The target was a DUF4440 domain-containing protein from Deinococcus. Its site combined helices, strands and loops into a largely hydrophobic surface with polar and charged residues among them.

Target sequence: MSADPAASDLDAVLALDDAWNAAYHHRDPERLAELVAEDWLGFFPDGQVVFREGLLEGMRHTPPLALMFERHAVRVYGKTAITRGTLYADGTRLQSFLRVYAKRDGRWRAVCAQVVP

Starting nanobody: QVQLVESGGGLVQAGGSLRLSCAASGRTLDKFIVGWFRQAPGKEREIVGAIFWSGGSTYYADSVRGRVTISRDYAQNTVYLQMNSLKPEDTAVYYCAARELYLWMNLGDISPDWYWGQGTQVTVSS

Structure prediction before any mutation:
């Protein structure tokens, strides 16, 4: 019963997905910075694109919302993985999303998010 | 299409208080964040604070923390900025702005995706 590399990758992606959520629960941009690749991109319904620096700064400007995250799916495609979810702020459904993770030099990091209304 | 009209600006002595109002119309503000911004002469427009309309959670910039309160009135579709212990450096044009809130965006970025009011002048004399 050795660790299965595919199961290990799945576990790593799920841990990252959870850690992202935890960084927001704790309003901890340093924790978030460790999870997010230098070339991270966020895409929004209004066409806005946010880069890693903007993501980290934006956390400081967001009200301390009571967040609840629901994960609906995770898929690992070799060195790429995606998760899908929905989040609620103060009891209100705020957005759905797709988050993309990539494995580079043996390490998984977040590389992209698409926000869906 | 959200229309925002600020009111309540004026001249006030240092140490005084002032309440600004932002009346919204055009659509419901569910899922909107409503922010107060200010622009002093020769400076960039900066966020003062914001309120998530639906939930009521607030954010305040460090420069005003403890001296301002943002609140809302559902019946009047209005957001307020209560400013206390005013200082001459609070002198600025104050703007109300609104947008749909999505997590992971940068609310400090004043890109064109905000709906802006016309602004109201606040002048704090010594």
């Amino acid at each position: 019963m050795s660790a299965d590399p595919a199961a290990s990758d799945l576990d790593a992606v799920l841990a990252l997905d959870d850690a992202w959520n935890a960084a927001y629960h704790h309003r901890d941009p340093e924790r978030l910075a460790e999870l997010v690749a230098e070339d991270w991109l966020g895409f929004f319904p209004d066409g806005q694109v946010v880069f890693r620096e903007g993501l980290l700064e934006g956390m400081r400007h967001t009200p301390p919302l009571a967040l609840m995250f629901e994960r609906h799916a995770v898929r690992v495609y070799g060195k790429t993985a995606i998760t899908r979810g929905t989040l609620y702020a103060d009891g209100t459904r705020l957005q759905s999303f797709l988050r993309v993770y990539a494995k580079r030099d043996g390490r998984w990091r977040a590389v992209c998010a698409q926000v869906v209304p | 299409q959200v229309q925002l009209v600020e009111s309540g600006g004026g001249l006030v002595q240092a140490g005084g208080s002032l309440r600004l109002s932002c009346a919204a119309s055009g659509r419901t503000l569910d899922k909107f964040i409503v922010g107060w911004f200010r622009q002093a002469p020769g400076k960039e427009r900066e966020i003062v604070g914001a309120i998530f309309w639906s939930g009521g959670s607030t954010y305040y910039a460090d420069s005003v923390r403890g001296r301002v309160t943002i609140s809302r009135d559902y019946a009047q579709n209005t957001v307020y900025l209560q400013m206390n212990s005013l200082k001459p450096e609070d002198t600025a044009v104050y703007y109300c702005a609104a947008r749909e809130l999505y997590l992971w965006m940068n609310l400090g970025d004043i890109s064109p995706d905000w709906y802006w009011g016309q602004g109201t002048q606040v002048t704090v004399s010594s």

All structures and binding outcomes here were computed, not measured. Numbering runs sequentially along each chain, and substitutions always refer to the binder.

The first variant combined N106K, L107G and S111G in CDR3. Binder N106 had hydrogen-bonded to target H61, L107 had rested against it, and S111 had no lasting contact. This sequence was predicted to bind far more loosely. The lysine turned to target F44, Q48 and V50, and positions 106 and 107 both left the histidine, a plausible cause.

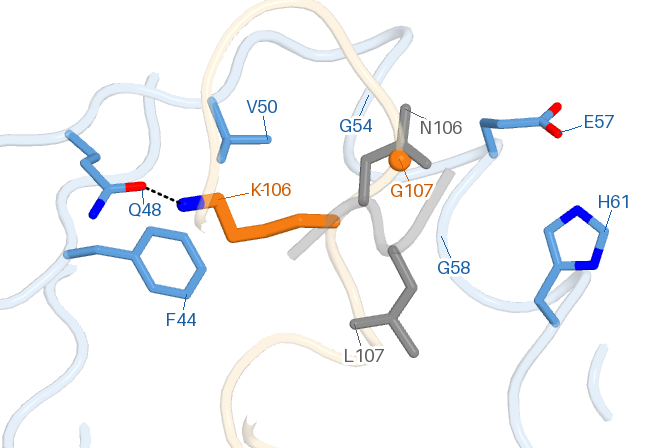
N106K and L107G near target Q48, G54 and H61, with old side chains gray, new ones orange and target residues blue. Throughout, dashed lines are the polar contacts of just the one model drawn; the discussion ignores those that don't recur across predictions.

Next came S57E and L101F. The serine had hydrogen-bonded to target D90, and the leucine had touched target L94. So edited, the binder was predicted to bind more strongly and became the running best. The phenylalanine spanned target L65 and L94, while the glutamate lay against target P64 and L65. Added packing perhaps outweighed placing an acid near D90.

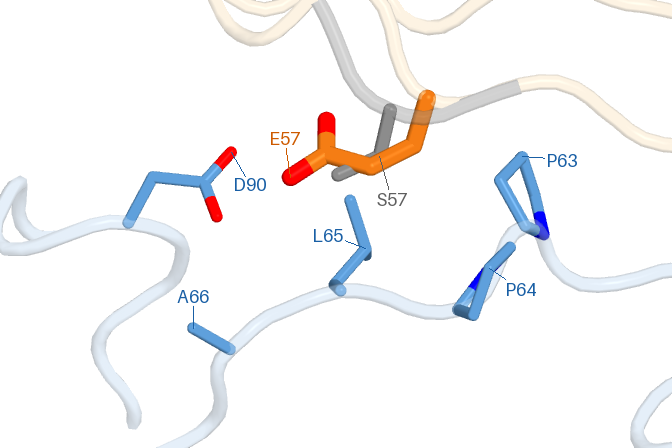
S57E beside target P64, L65 and D90.

K31T and W104G replaced a lysine near target R93 and a tryptophan nestled among target W20, Y24, L55, F97 and V115. Swapped into the running best, they impaired predicted binding. The threonine met target L94, but glycine only grazed the tryptophan's pocket. Either substitution could have been responsible.

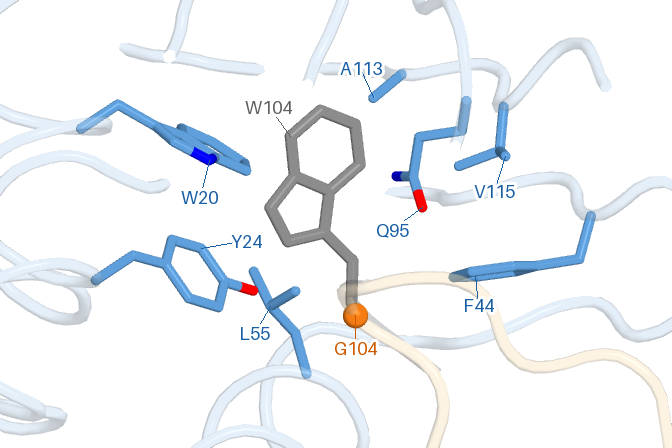
W104G among target W20, Y24, L55 and V115.

K31Y and F52W altered the same lysine and a phenylalanine lying on target L65 and L94. Following these substitutions, the binder was expected to bind less tightly. The tyrosine touched target T92, and the tryptophan found no new partners. Binder L103 lost target F69, suggesting that the added bulk shifted the fit.

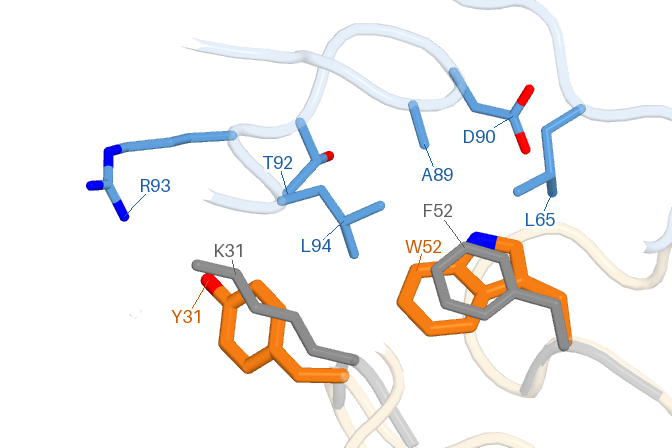
F52W and K31Y near target L65, T92 and L94.

L103W, paired with S111N, enlarged a leucine enclosed by target Y24, L67, F69 and L87. Modelled binding came out far weaker. The tryptophan kept the backbone hydrogen bond to target Q95 but traded target F69 for T62 and L65. The asparagine, like the serine, held no steady contact, so crowding at 103 seemed the likelier cause.

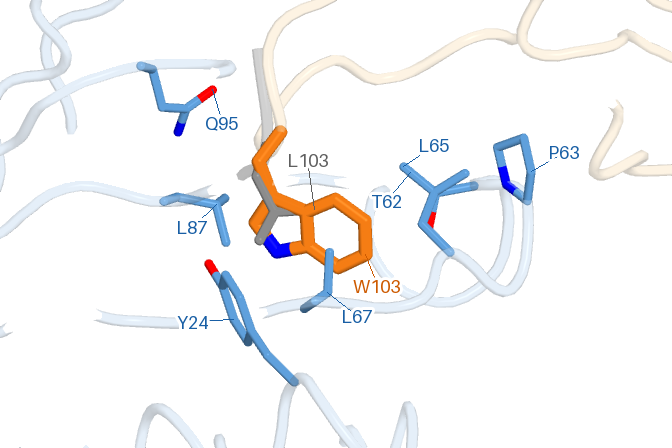
L103W among target Y24, L65, L67 and L87.

G55R and D109L changed residues that only brushed target D90 and Q48, respectively. The pair was predicted to be highly detrimental. No reliable binding arrangement emerged, leaving no contacts to explain why.

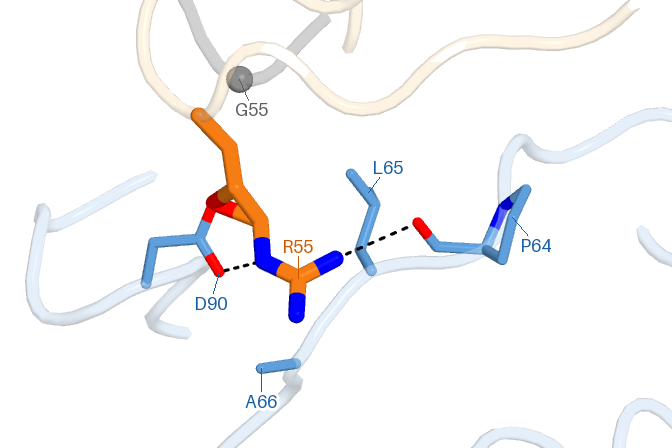
G55R near target L65 and D90.

Another variant combined F101Y, L103W and D113W. The phenylalanine had covered target L65 and L94, the leucine had sat beside target Y24, and the aspartate had skimmed target D46. The sequence was predicted to bind far more loosely. Its placement was uncertain, although the result again fitted a size limit at 103.

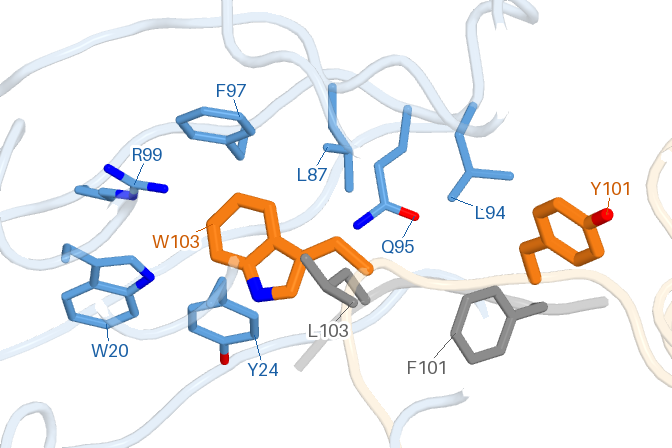
L103W and F101Y near target Y24, L87 and L94.

E100R and W104G replaced a glutamate without steady contacts and the tryptophan lodged against target W20 and Y24. With these substitutions the binder was predicted to bind more strongly, and both were carried forward. The arginine hydrogen-bonded to the backbone of target L94, and binder N106 gained contact with target E57. Since W104G had also appeared in a weaker variant, the arginine probably supplied the gain, but the extensively packed tryptophan was evidently dispensable here.

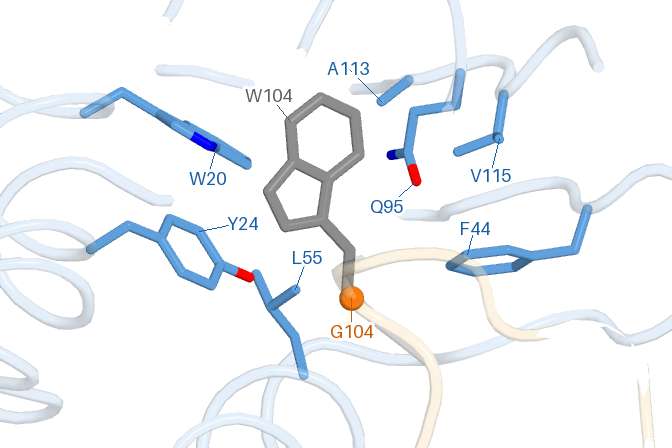
W104G beside target W20, Y24, F44 and V115.

G55S and S111G changed a glycine just reaching target D90 and the unengaged serine. Introduced into the running best, they impaired computed binding. The new serine hydrogen-bonded to D90, but binder G108 lost its backbone bond to target H61 and binder N106 left target E57, possibly a poor exchange.

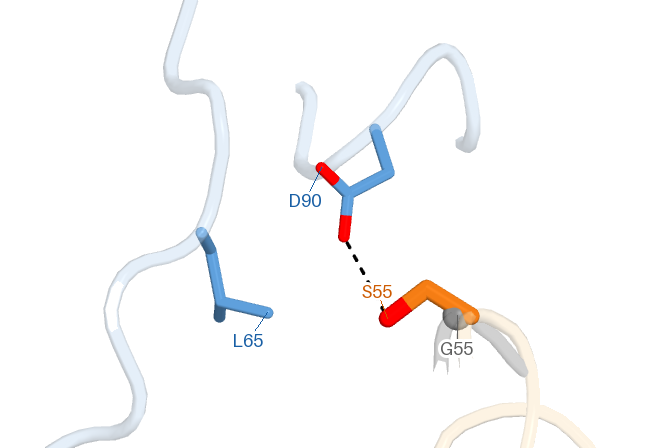
G55S beside target L65 and D90.

E57S, R99G and S111G came together. The glutamate had lain on target P64 and L65, while the arginine had formed a salt bridge with target D46 and a hydrogen bond with target Q48. Afterwards the binder was expected to bind less tightly. Serine regained the bond to target D90, but both arginine interactions vanished, probably at greater cost.

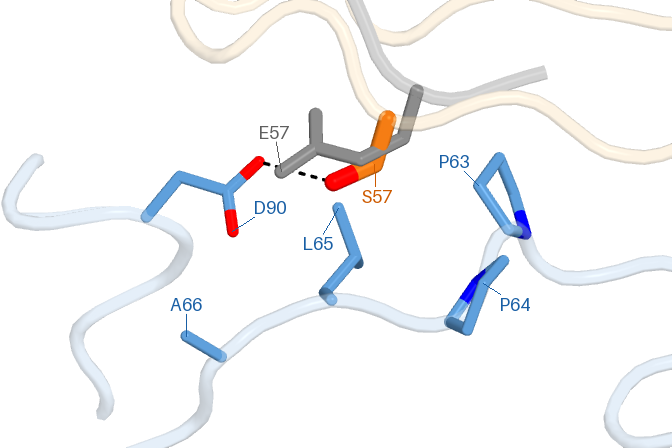
E57S near target P64, L65 and D90.

L107I, with S111G, reshaped the leucine resting on target H61. Predicted binding came out about equal, and the running best was retained. Isoleucine preserved the histidine contact and appeared an adequate replacement, even though binder G108 and D109 lost hydrogen bonds.

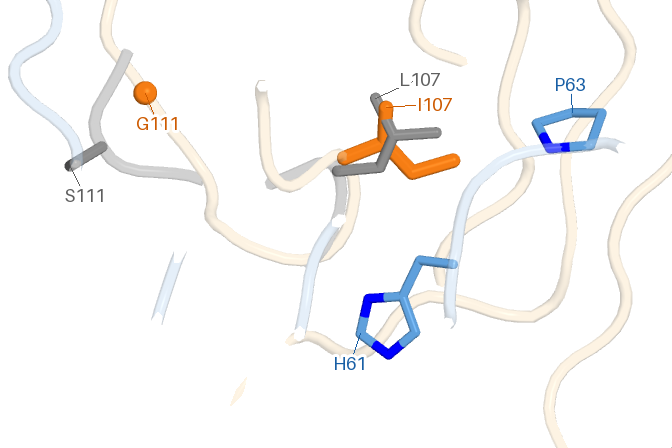
L107I and S111G with target H61 and P63.

G55S and G108A gave side chains to two glycines, one near target D90 and the other bonded through its backbone to target H61. The pair was computed to be detrimental. The serine again bonded to D90, while the alanine scarcely reached H61. Both variants containing G55S had now fared worse, hinting that CDR2 needed glycine's backbone freedom.

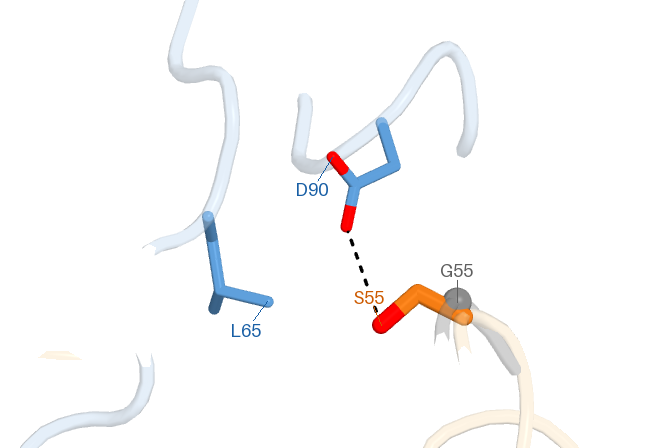
G55S with target L65 and D90.

I33S and L107M replaced side chains touching target P63 and H61, respectively. The resulting sequence was predicted to bind far more loosely. Neither newcomer held a steady contact, and binder Y59 also lost P63. Hydrophobic cover over this stretch of the target apparently mattered.

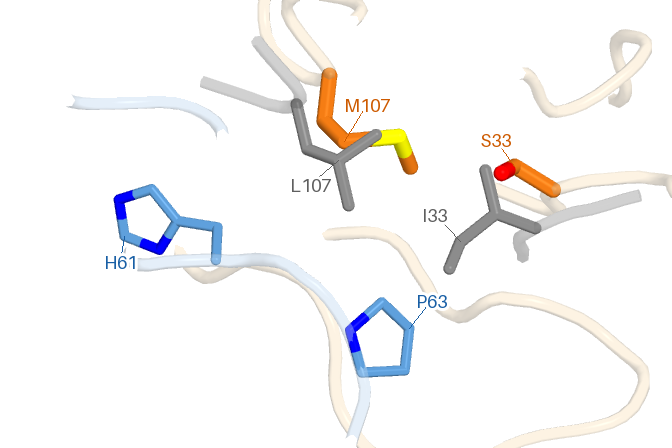
L107M and I33S near target H61 and P63.

I33L and G108R altered the isoleucine on target P63 and the glycine bonded to target H61. Thus edited, the binder was predicted to bind less strongly. Leucine kept the proline contact, and arginine formed a salt bridge with target E57. However, binder N106 and R99 lost hydrogen bonds to target H61 and Q48, suggesting that the new pairing displaced more useful ones.

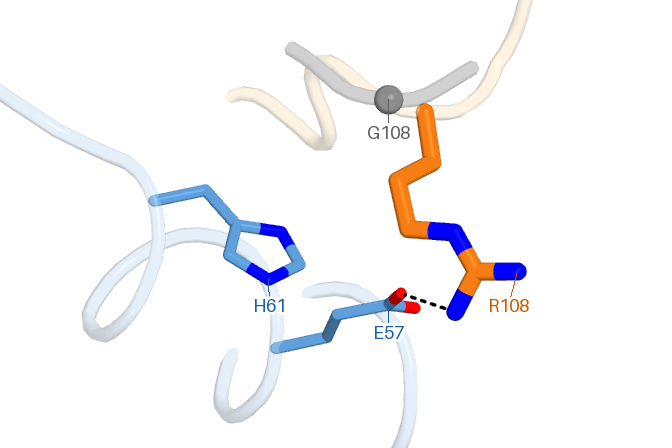
G108R beside target E57 and H61.

E57S, L107I and G108A were then combined, changing the glutamate near target D90 and two residues contacting target H61. Together they boosted predicted binding and gave a new running best. Serine replaced charge repulsion with a hydrogen bond to D90, binder F52 regained target A89 and D90, and both isoleucine and alanine pressed against H61. Each substitution had appeared earlier without an overall gain, so its value probably depended on its companions.

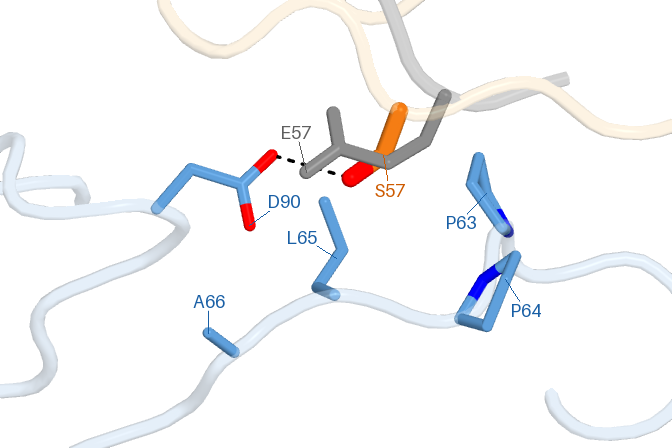
E57S with target P64, L65 and D90.

F101L and I107L restored two original leucines, replacing the ring on target L65 and L94 and the isoleucine on target H61. Following these reversions, the binder was expected to bind less tightly. Position 107 still touched H61, but position 101 lost L65, and binder Y102 lost target Q95. The ring's longer reach was the likeliest difference.

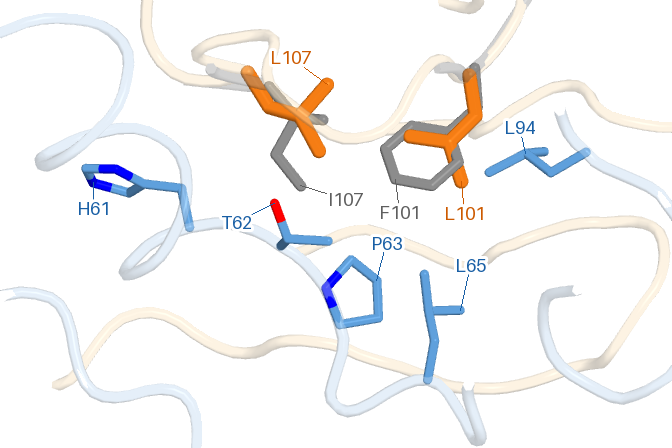
F101L and I107L near target H61, L65 and L94.

G55I and R99E replaced the glycine beside target D90 and the arginine paired with target D46. Modelled binding came out weaker. Isoleucine contacted D90 while binder F52 lost it, and the glutamate set a negative charge beside D46. Both crowding and repulsion could have contributed.

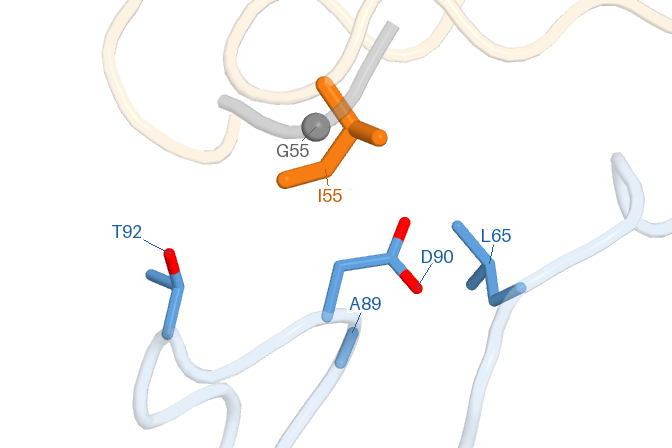
G55I among target L65, A89, D90 and T92.

The best design overall carried E100R, L101F, W104G, L107I and G108A, with position 57 returned to serine. It was predicted to bind far more strongly than the starting nanobody, through a confidently modelled interface.

Final sequence: QVQLVESGGGLVQAGGSLRLSCAASGRTLDKFIVGWFRQAPGKEREIVGAIFWSGGSTYYADSVRGRVTISRDYAQNTVYLQMNSLKPEDTAVYYCAARRFYLGMNIADISPDWYWGQGTQVTVSS

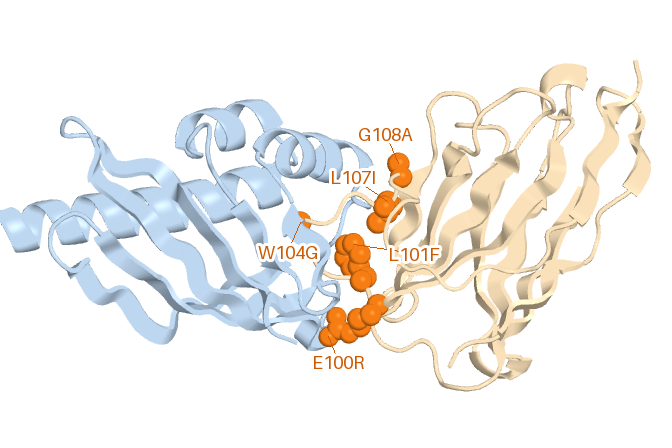
The final complex, with the target pale blue, the binder pale orange and side chains differing from the start shown as orange spheres.

The predictions favored a hydrophobic CDR3 core: phenylalanine at 101 across target L65 and L94, leucine at 103 against target Y24, L67 and L87, and the never-varied Y102 and M105 on target F44. Around target H61 and P63, they favored isoleucine at 33, a hydrogen-bonding asparagine at 106, a branched aliphatic residue at 107 and a small one at 108. The preferred polar anchors were arginine at 99 for target D46, arginine at 100 for the backbone of target L94, and serine at 57 for target D90. Alongside binder R100, position 104 needed no side chain.

Disfavored variants enlarged binder positions 52, 55 or 103, put arginine at 108, removed the positive charge at 99, or uncovered target H61 and P63, although none of these changes was tested alone. A new hydrogen bond or salt bridge was often not enough to improve predicted binding when established contacts were lost with it.